An antibody Fv against the carrier domain of fusarin C synthetase

A phenylalanine on a helix offered its aromatic ring to both chains of the starting antibody. It belonged to the target, the carrier domain of fusarin C synthetase from Gibberella fujikuroi.

Target sequence: KPLTETQERLKLGWLKALPFIDAAIGPDTDFFSAGGNSLRIVSLREYITREFGVTVSVFDLFQASTLGEMAAKIDGST

Starting Fv: VH: EVTLKESGPALVKPTQTLTLTCTFSGFSLSTDNVGAGWIRQPPGKALEWLANIYYKDYKEYNPSLKNRLTISKDTSKNQVVLTMTNMDPVDTATYYCARLKKGAFDVWGQGTMVTVSS VL: DIQMTQSPSSLSASVGDRVTITCLASEDILIMIAWYQQKPGKAPKLLIYAIDNLQSGVPSRFSGSGSGTDYTLTISSLQPEDFATYYCQQDGPSPTTFGGGTKVEIK

Structure prediction before any mutation:
Amino acid sequence: KPLTETQERLKLGWLKALPFIDAAIGPDTDFFSAGGNSLRIVSLREYITREFGVTVSVFDLFQASTLGEMAAKIDGST
Amino acid sequence: EVTLKESGPALVKPTQTLTLTCTFSGFSLSTDNVGAGWIRQPPGKALEWLANIYYKDYKEYNPSLKNRLTISKDTSKNQVVLTMTNMDPVDTATYYCARLKKGAFDVWGQGTMVTVSS
Amino acid sequence: DIQMTQSPSSLSASVGDRVTITCLASEDILIMIAWYQQKPGKAPKLLIYAIDNLQSGVPSRFSGSGSGTDYTLTISSLQPEDFATYYCQQDGPSPTTFGGGTKVEIK
């Protein structure tokens, strides 16, 4: 299933923040199950701020931790 | 109901390699977005983290033991395996496996006591 | 590596007491701190994750708080079944680390 535009742009941020490169990241992939931690989610939030121009809290990203859920949170913030 | 069970030898001689297996029930390592970890506890002492394996097969090891540890998973058997080389009496401990979810170990096995002695 | 300094190492308290256990991290660990309870001969049990989120099935007398480097587990009214050893755990920067434990004993 193809990623949405927000999901594709967000995936680039995930690849920068996570300790590995995995092209198999999909909408249901969980950031923490893929090796994310607090420091890495802060890095991702900085990317989100720069890339999308929106404010999303670290707690929001913790709760909405799949690629799809995060993208929806980003879309809901615009 | 999610459960984890450790299996392996109760007694290991110094210099031997320890292999421990954790078998998971009530969830799937192949389809659920969770990881696993191993933690040990010497008698009367604090918990010591050993290794994590994540859903996407990323692995992390305790730096002080990194050269001695290997963690892997066999999703077809719903198992995670820890191998620790060159065992020493100081490695005598209860070894736990645990499910890793969002940075916390939310379900633990009952533990298996491993004694390293001649 | 992040050092987790847990204090006190032991304490004595009576049933009904408010008990506070502290973990001090050597660096900011943000939100990825968890607390565990361990009774003798048993595996640890997760109580609190992500600073202040109560794990399912854990009594509401347990609560977590803190930010930055300072984190606290509080038991608002100690019960007989709460006599145990408590551990904090961080998973902010790798590698994950545990505190040294706090043994809560009956006074």
């Amino acid at each position: 299933k193809p990623l949405t535009e927000t999901q594709e742009r967000l995936k680039l941020g995930w690849l920068k923040a996570l300790p590995f490169i995995d092209a198999a990241i999909g909408p249901d992939t969980d950031f923490f199950s893929a090796g994310g931690n607090s420091l890495r989610i802060v890095s991702l939030r900085e990317y989100i701020t720069r890339e999308f121009g929106v404010t999303v809290s670290v707690f929001d990203l913790f709760q909405a931790s799949t690629l799809g859920e995060m993208a929806a949170k980003i879309d809901g913030s615009t | 109901e999610v459960t984890l069970k450790e299996s392996g030898p109760a007694l290991v001689k110094p210099t031997q390699t320890l292999t421990l297996t954790c078998t998971f029930s009530g969830f799937s390592l192949s389809t659920d977005n969770v990881g696993a970890g191993w933690i040990r506890q010497p008698p009367g002492k604090a918990l010591e983290w050993l290794a994590n394996i994540y859903y996407k097969d990323y692995k992390e090891y305790n730096p002080s033991l990194k050269n001695r540890l290997t963690i892997s998973k066999d999703t077809s058997k719903n198992q995670v395996v820890l191998t620790m080389t060159n065992m020493d009496p100081v490695d005598t401990a209860t070894y736990y496996c645990a499910r890793l979810k969002k940075g916390a170990f939310d379900v633990w096995g009952q533990g298996t006591m491993v004694t390293v002695s001649s | 590596d992040i050092q987790m300094t847990q204090s006190p190492s032991s304490l004595s308290a009576s049933v009904g007491d408010r008990v506070t256990i502290t973990c001090l991290a050597s660096e900011d660990i943000l939100i990825m701190i968890a607390w565990y309870q361990q009774k003798p001969g048993k595996a640890p049990k997760l109580l609190i994750y992500a600073i202040d989120n109560l794990q399912s099935g854990v009594p509401s007398r347990f609560s977590g708080s803190g930010s930055g480097t300072d984190y606290t587990l509080t038991i608002s009214s100690l019960q007989p079944e709460d006599f145990a050893t408590y551990y904090c755990q961080q998973d902010g920067p790798s590698p994950t680390t545990f505190g040294g434990g706090t043994k809560v004993e009956i006074k």

All structures here were predicted by computer, and all outcomes came from scoring their interfaces, with nothing measured. The prefixes H: and L: mark the antibody's heavy and light chains, each numbered sequentially, and unprefixed residues are the target's. Each step was made on the current lead, the best design so far, and compared with it.

Step 1 was L:I31M in CDR-L1, where the isoleucine lay against the helical residues Val58, Phe59 and Phe62. The modelled interface deteriorated sharply. The antibody could no longer be placed with confidence, perhaps because a long, flexible methionine fitted this hydrophobic patch less snugly.

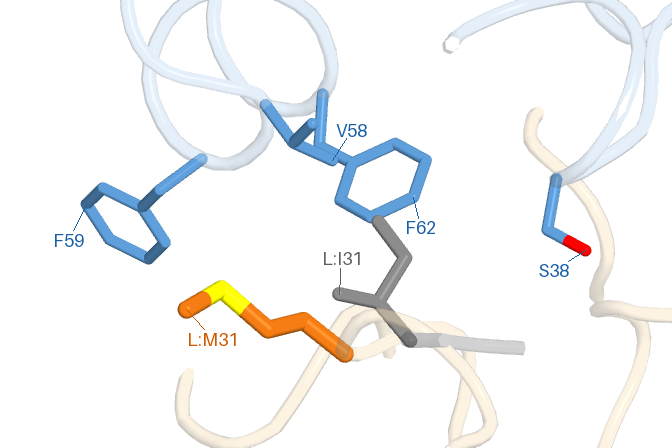
L:I31M near Val58, Phe59 and Phe62, with the old side chain gray, the new one orange and target residues blue. Throughout, dashed lines are the polar contacts of just the one model drawn; only those that persist from model to model count as bonds in the text.

Step 2, H:Y58F, removed the hydroxyl from a CDR-H2 tyrosine that rested on Pro19 and Phe20. The variant was inferior by the score and yielded no reliable complex. Phenylalanine kept the ring, so the old packing contacts did not explain the loss.

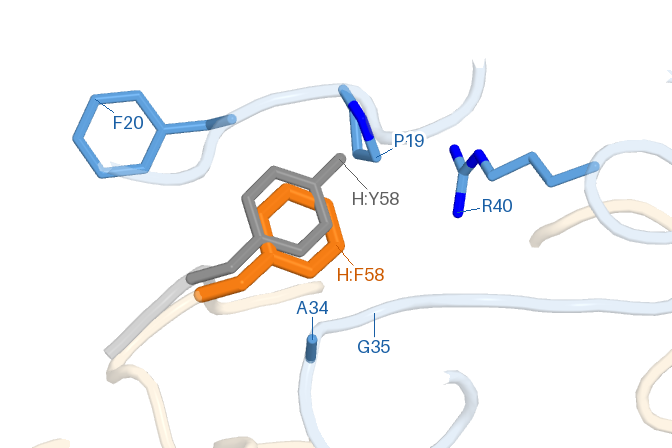
H:Y58F beside Pro19, Phe20 and Arg40.

In step 3, H:K102W replaced a CDR-H3 lysine that lay along Phe32 and Phe62 and hydrogen-bonded to Ser65 and the Phe62 backbone. It was predicted to be severely damaging, and the binding arrangement became uncertain. Lysine combined a greasy stem with a polar tip, a pairing that a rigid indole probably could not reproduce.

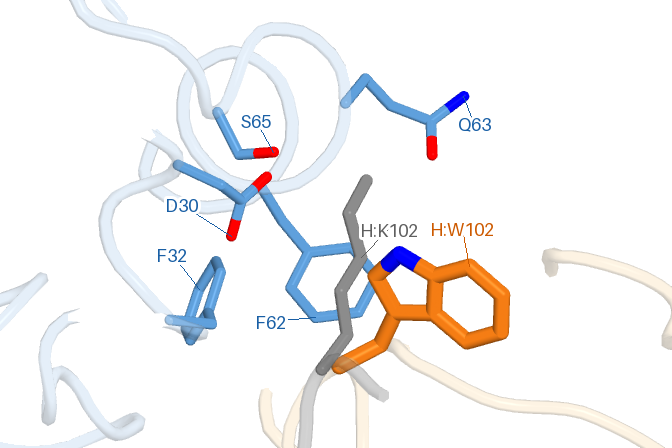
H:K102W among Phe32, Phe62 and Ser65.

Step 4 introduced L:S94Y in CDR-L3, where the serine only grazed Asn37. The result was far inferior by the score. With no dependable model to inspect, crowding by the large ring was only a plausible explanation.

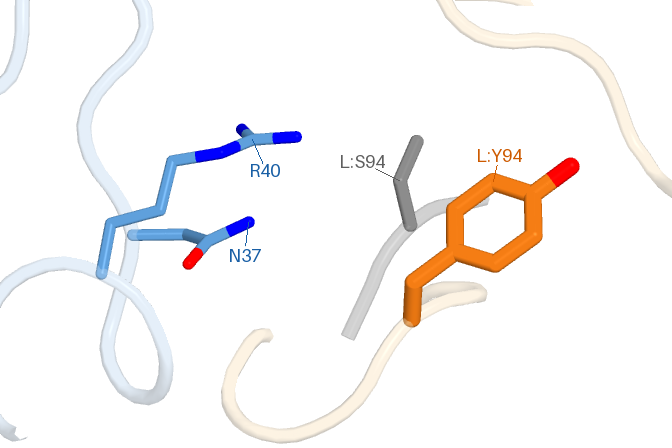
L:S94Y next to Asn37 and Arg40.

Step 5, L:I31L, returned to the isoleucine on Val58, Phe59 and Phe62. The modelled interface deteriorated badly, leaving no trustworthy placement. Since leucine and methionine were both hydrophobic, the site seemed to prefer isoleucine's shape, with its branch close to the backbone. The starting design remained the current lead.

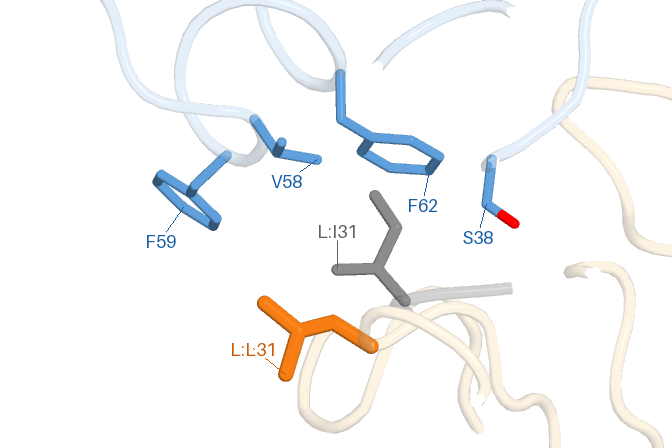
L:I31L facing Val58, Phe59 and Phe62.

Step 6 was L:G92A, at a CDR-L3 glycine whose backbone hydrogen-bonded to Asn37. The mutation was predicted to be advantageous and was carried forward. Alanine kept that bond and added a backbone-to-backbone bond with Ser38, while L:Pro93 settled against Leu39 and H:Lys56 lost its packing with Phe20. Being less flexible than glycine, alanine may have steadied the loop in a useful conformation.

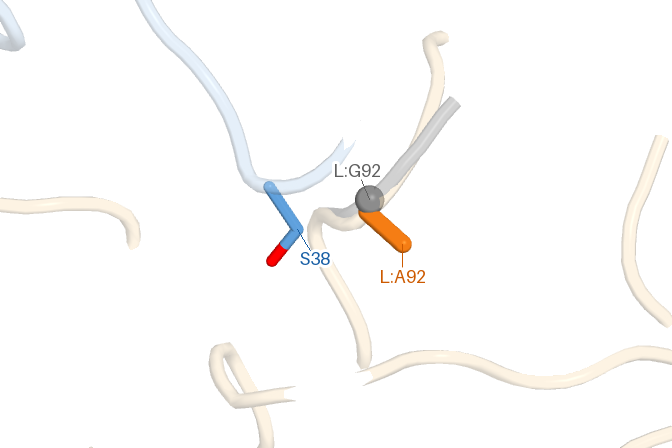
L:G92A beside Ser38.

Step 7, H:G35N, altered a CDR-H1 glycine with no consistent target contact. By the score it was far inferior to the current lead, and no convincing complex emerged. Interface contacts offered no explanation, though the added side chain might have disturbed the antibody's own packing.

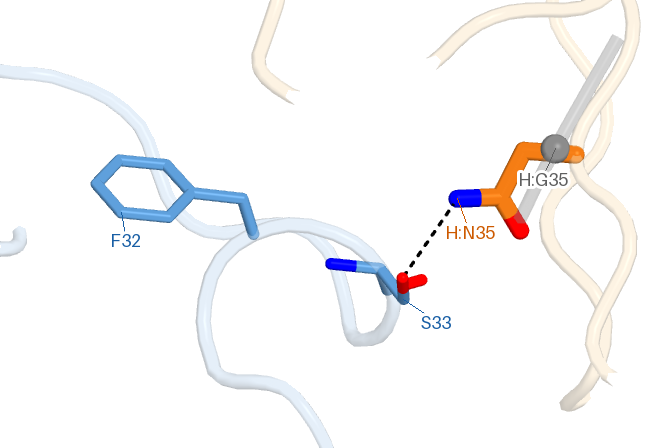
H:G35N shown with Phe32 and Ser33.

In step 8, L:A50L enlarged a CDR-L2 alanine that sat against Phe62. This was predicted to be highly damaging. The antibody's position became unreliable, possibly because the space beside the ring could hold a methyl group and little more.

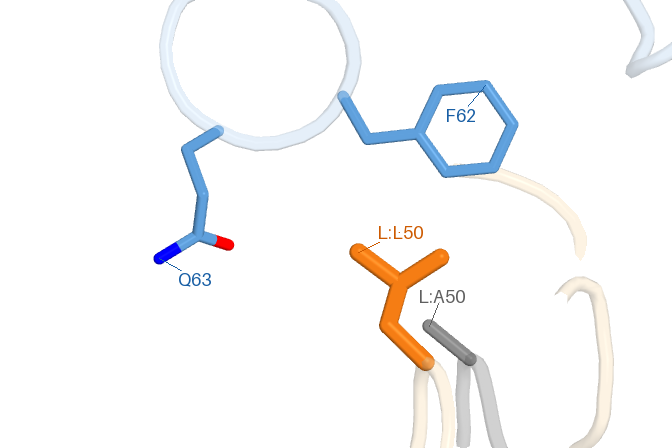
L:A50L near Phe62 and Gln63.

Step 9 combined H:N33L and H:V34Y in CDR-H1. The asparagine hydrogen-bonded to the Asp28 backbone and, through its own backbone, to Ser33, which the valine merely brushed. The modelled interface deteriorated, and neither mutation was kept. Leucine retained the Ser33 bond but only packed against Asp28, the new tyrosine hardly reached Ser33, and H:Tyr55 stopped packing on that serine. Losing a polar side chain beside the target loop may have mattered, but the two mutations could not be judged separately.

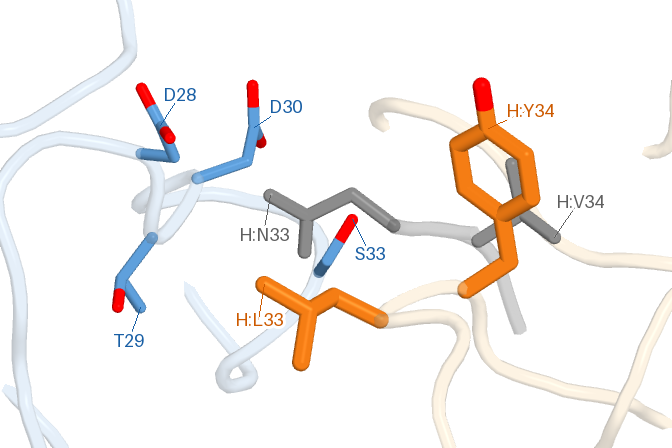
H:N33L and H:V34Y alongside Asp28, Asp30 and Ser33.

Step 10 paired H:K56N in CDR-H2 with L:D91G in CDR-L3. The lysine had faint contact with Asp22 and Ala24, as did the aspartate with Asn37 and Ser38. The pair was predicted to be tolerated, scoring about level with the current lead, which stayed in place. H:Asn56 packed against Ala34 and bonded to its backbone, while L:Gly91 skimmed Asn37. Losses elsewhere may have cancelled the gain: H:Tyr58 no longer packed on Phe20, and the backbone bonds from L:Met32 to Ser38 and from L:Ala92 to Asn37 disappeared.

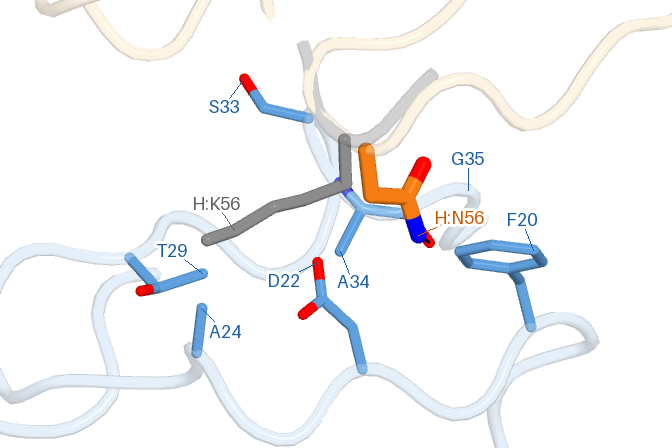
H:K56N with Asp22, Ala24 and Ala34.

Step 11 was L:L30I, at a CDR-L1 leucine leaning on Ser38. The variant was superior by the score and became the current lead. Isoleucine reached Leu39 and Val42 as well as Ser38, and L:Ala92 gained a backbone-to-backbone bond with Leu39. Moving the branch point apparently gave a closer fit to this helix.

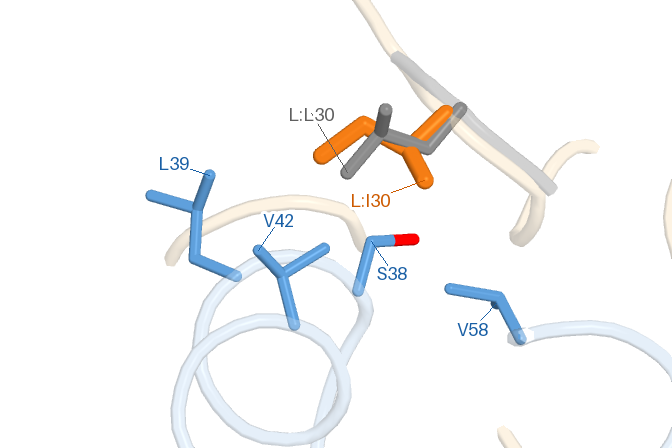
L:L30I against Ser38, Leu39 and Val42.

Step 12, H:K56Y, revisited the CDR-H2 lysine, which by then made only glancing contact with Phe20, Ala24 and Ser33. The modelled interface improved, and the mutation was retained. Tyrosine spread across Ile21, Ala23, Thr29, Ser33 and Ala34. H:Asn33 gained a hydrogen bond to Ser33, although H:Glu60 lost its salt bridge with Arg40. The broad ring probably covered a surface that lysine and the smaller asparagine had left mostly unused.

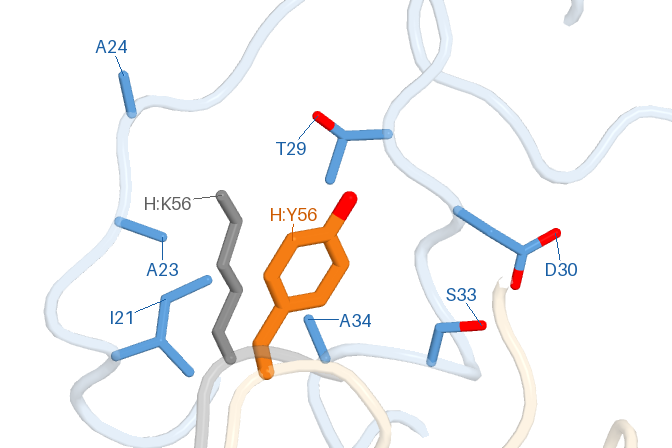
H:K56Y amid Ile21, Ala23, Thr29, Ser33 and Ala34.

Step 13 joined H:E60W in CDR-H2 to L:I29S in CDR-L1. The glutamate now scarcely met Arg40, and the isoleucine's backbone hydrogen-bonded to Ser38. Together they were predicted to be very damaging, and both were dropped. Tryptophan packed against Arg40, H:Tyr58 bonded to that arginine, and H:Tyr55 packed on Ser33. However, L:Ser29 had no stable contact, L:Ile30 lost its packing on Ser38, and L:Ile31 came away from Val58 and Phe62. This suggested that CDR-L1 had lost support, though either mutation could have contributed.

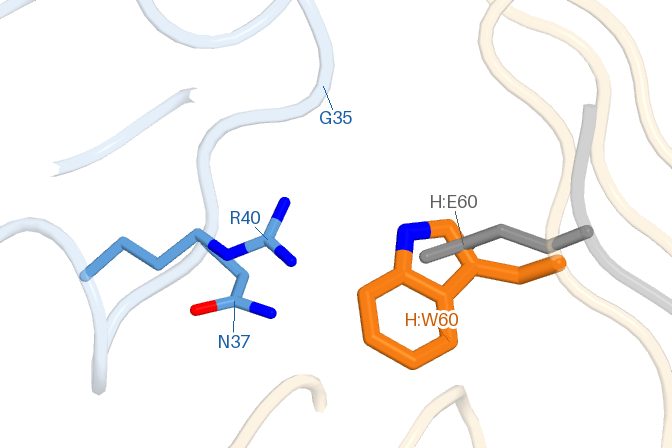
H:E60W near Gly35, Asn37 and Arg40.

Step 14 brought together H:N33E and L:D91S. The asparagine bonded to Ser33 through both backbone and side chain, while the aspartate lightly touched Asn37 and Ser38. This pair proved superior by the score and entered the current lead. H:Glu33 kept both bonds, packed on Ser33 and added a bond to the Asp30 backbone, whereas L:Ser91 made no lasting contact. H:Tyr55 gained packing on Ser33, as did L:Ala92 on Asn37. Backbone bonding to Ser38 passed from L:Ile29 and L:Met32 to L:Ile30, which lost a contact with Val58. Glutamate's longer polar reach may have helped, but neither mutation was tested alone.

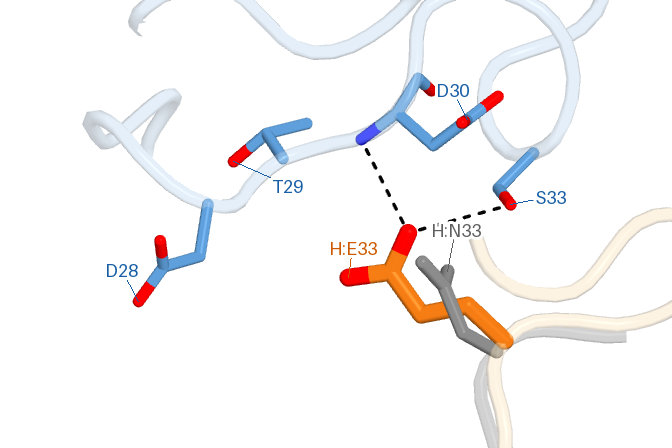
H:N33E beside Asp28, Asp30 and Ser33.

Step 15 was H:K102P, at the lysine that still lay on Phe32 and Phe62 and bonded to Ser65 and the Phe62 backbone. The modelled interface deteriorated steeply, no credible complex remained, and lysine was kept. Like tryptophan, proline lacked the flexible stem and amino tip that this spot appeared to need, and it may also have bent the loop.

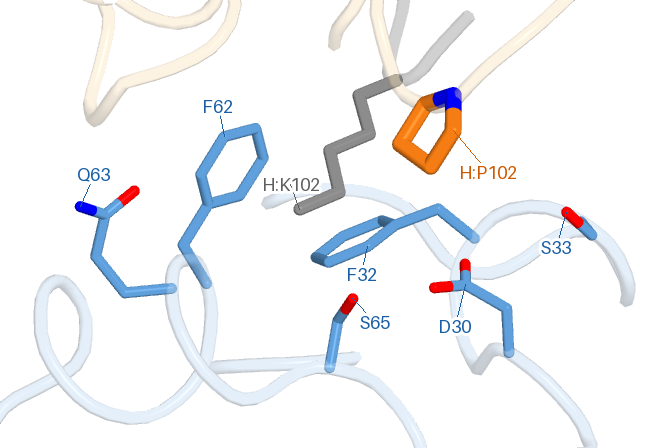
H:K102P with Phe32, Phe62 and Ser65.

The best design overall came from step 14 and carried H:N33E, H:K56Y, L:L30I, L:D91S and L:G92A. It was far superior to the start by the score, and its interface was predicted with confidence.

Final Fv: VH: EVTLKESGPALVKPTQTLTLTCTFSGFSLSTDEVGAGWIRQPPGKALEWLANIYYYDYKEYNPSLKNRLTISKDTSKNQVVLTMTNMDPVDTATYYCARLKKGAFDVWGQGTMVTVSS VL: DIQMTQSPSSLSASVGDRVTITCLASEDIIIMIAWYQQKPGKAPKLLIYAIDNLQSGVPSRFSGSGSGTDYTLTISSLQPEDFATYYCQQSAPSPTTFGGGTKVEIK

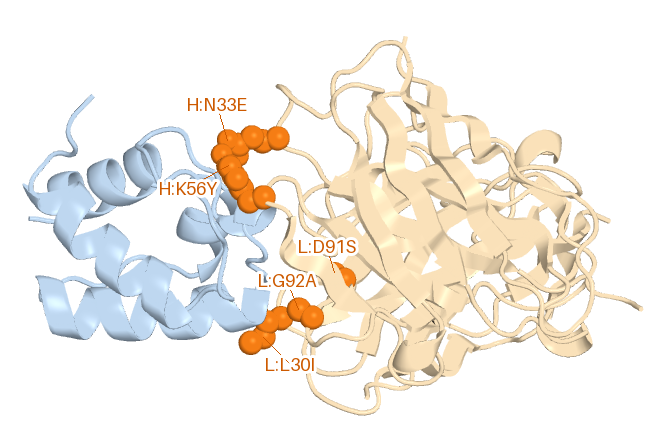
The final complex, with the target pale blue, the antibody pale orange and side chains that differ from the start as orange spheres.

On the target's helices, the predictions favored closely fitted hydrophobic side chains: isoleucine at L:30 against Ser38 and Val42, isoleucine at L:31 against Val58, Phe59 and Phe62, and a small alanine at L:50 beside Phe62. L:Met32, which was never varied, also covered Phe32 and Phe62. At H:102 they favored lysine, which packed on both rings while making hydrogen bonds, and at L:92 alanine over glycine, next to Asn37.

Around Ser33 and its neighboring loops, they favored tyrosines at H:56 and H:58, alongside the unchanged H:Tyr54 and H:Tyr55. A hydrogen-bonding side chain seemed to suit H:33, with glutamate preferred when accompanied by serine at L:91.

The predictions argued against replacing H:Lys102, reshaping L:Ile31 even conservatively, removing the H:Tyr58 hydroxyl, or adding bulk at L:50, L:94 or H:35. They also disfavored the trade in which new contacts with Arg40 came at the expense of CDR-L1's hold on the helices.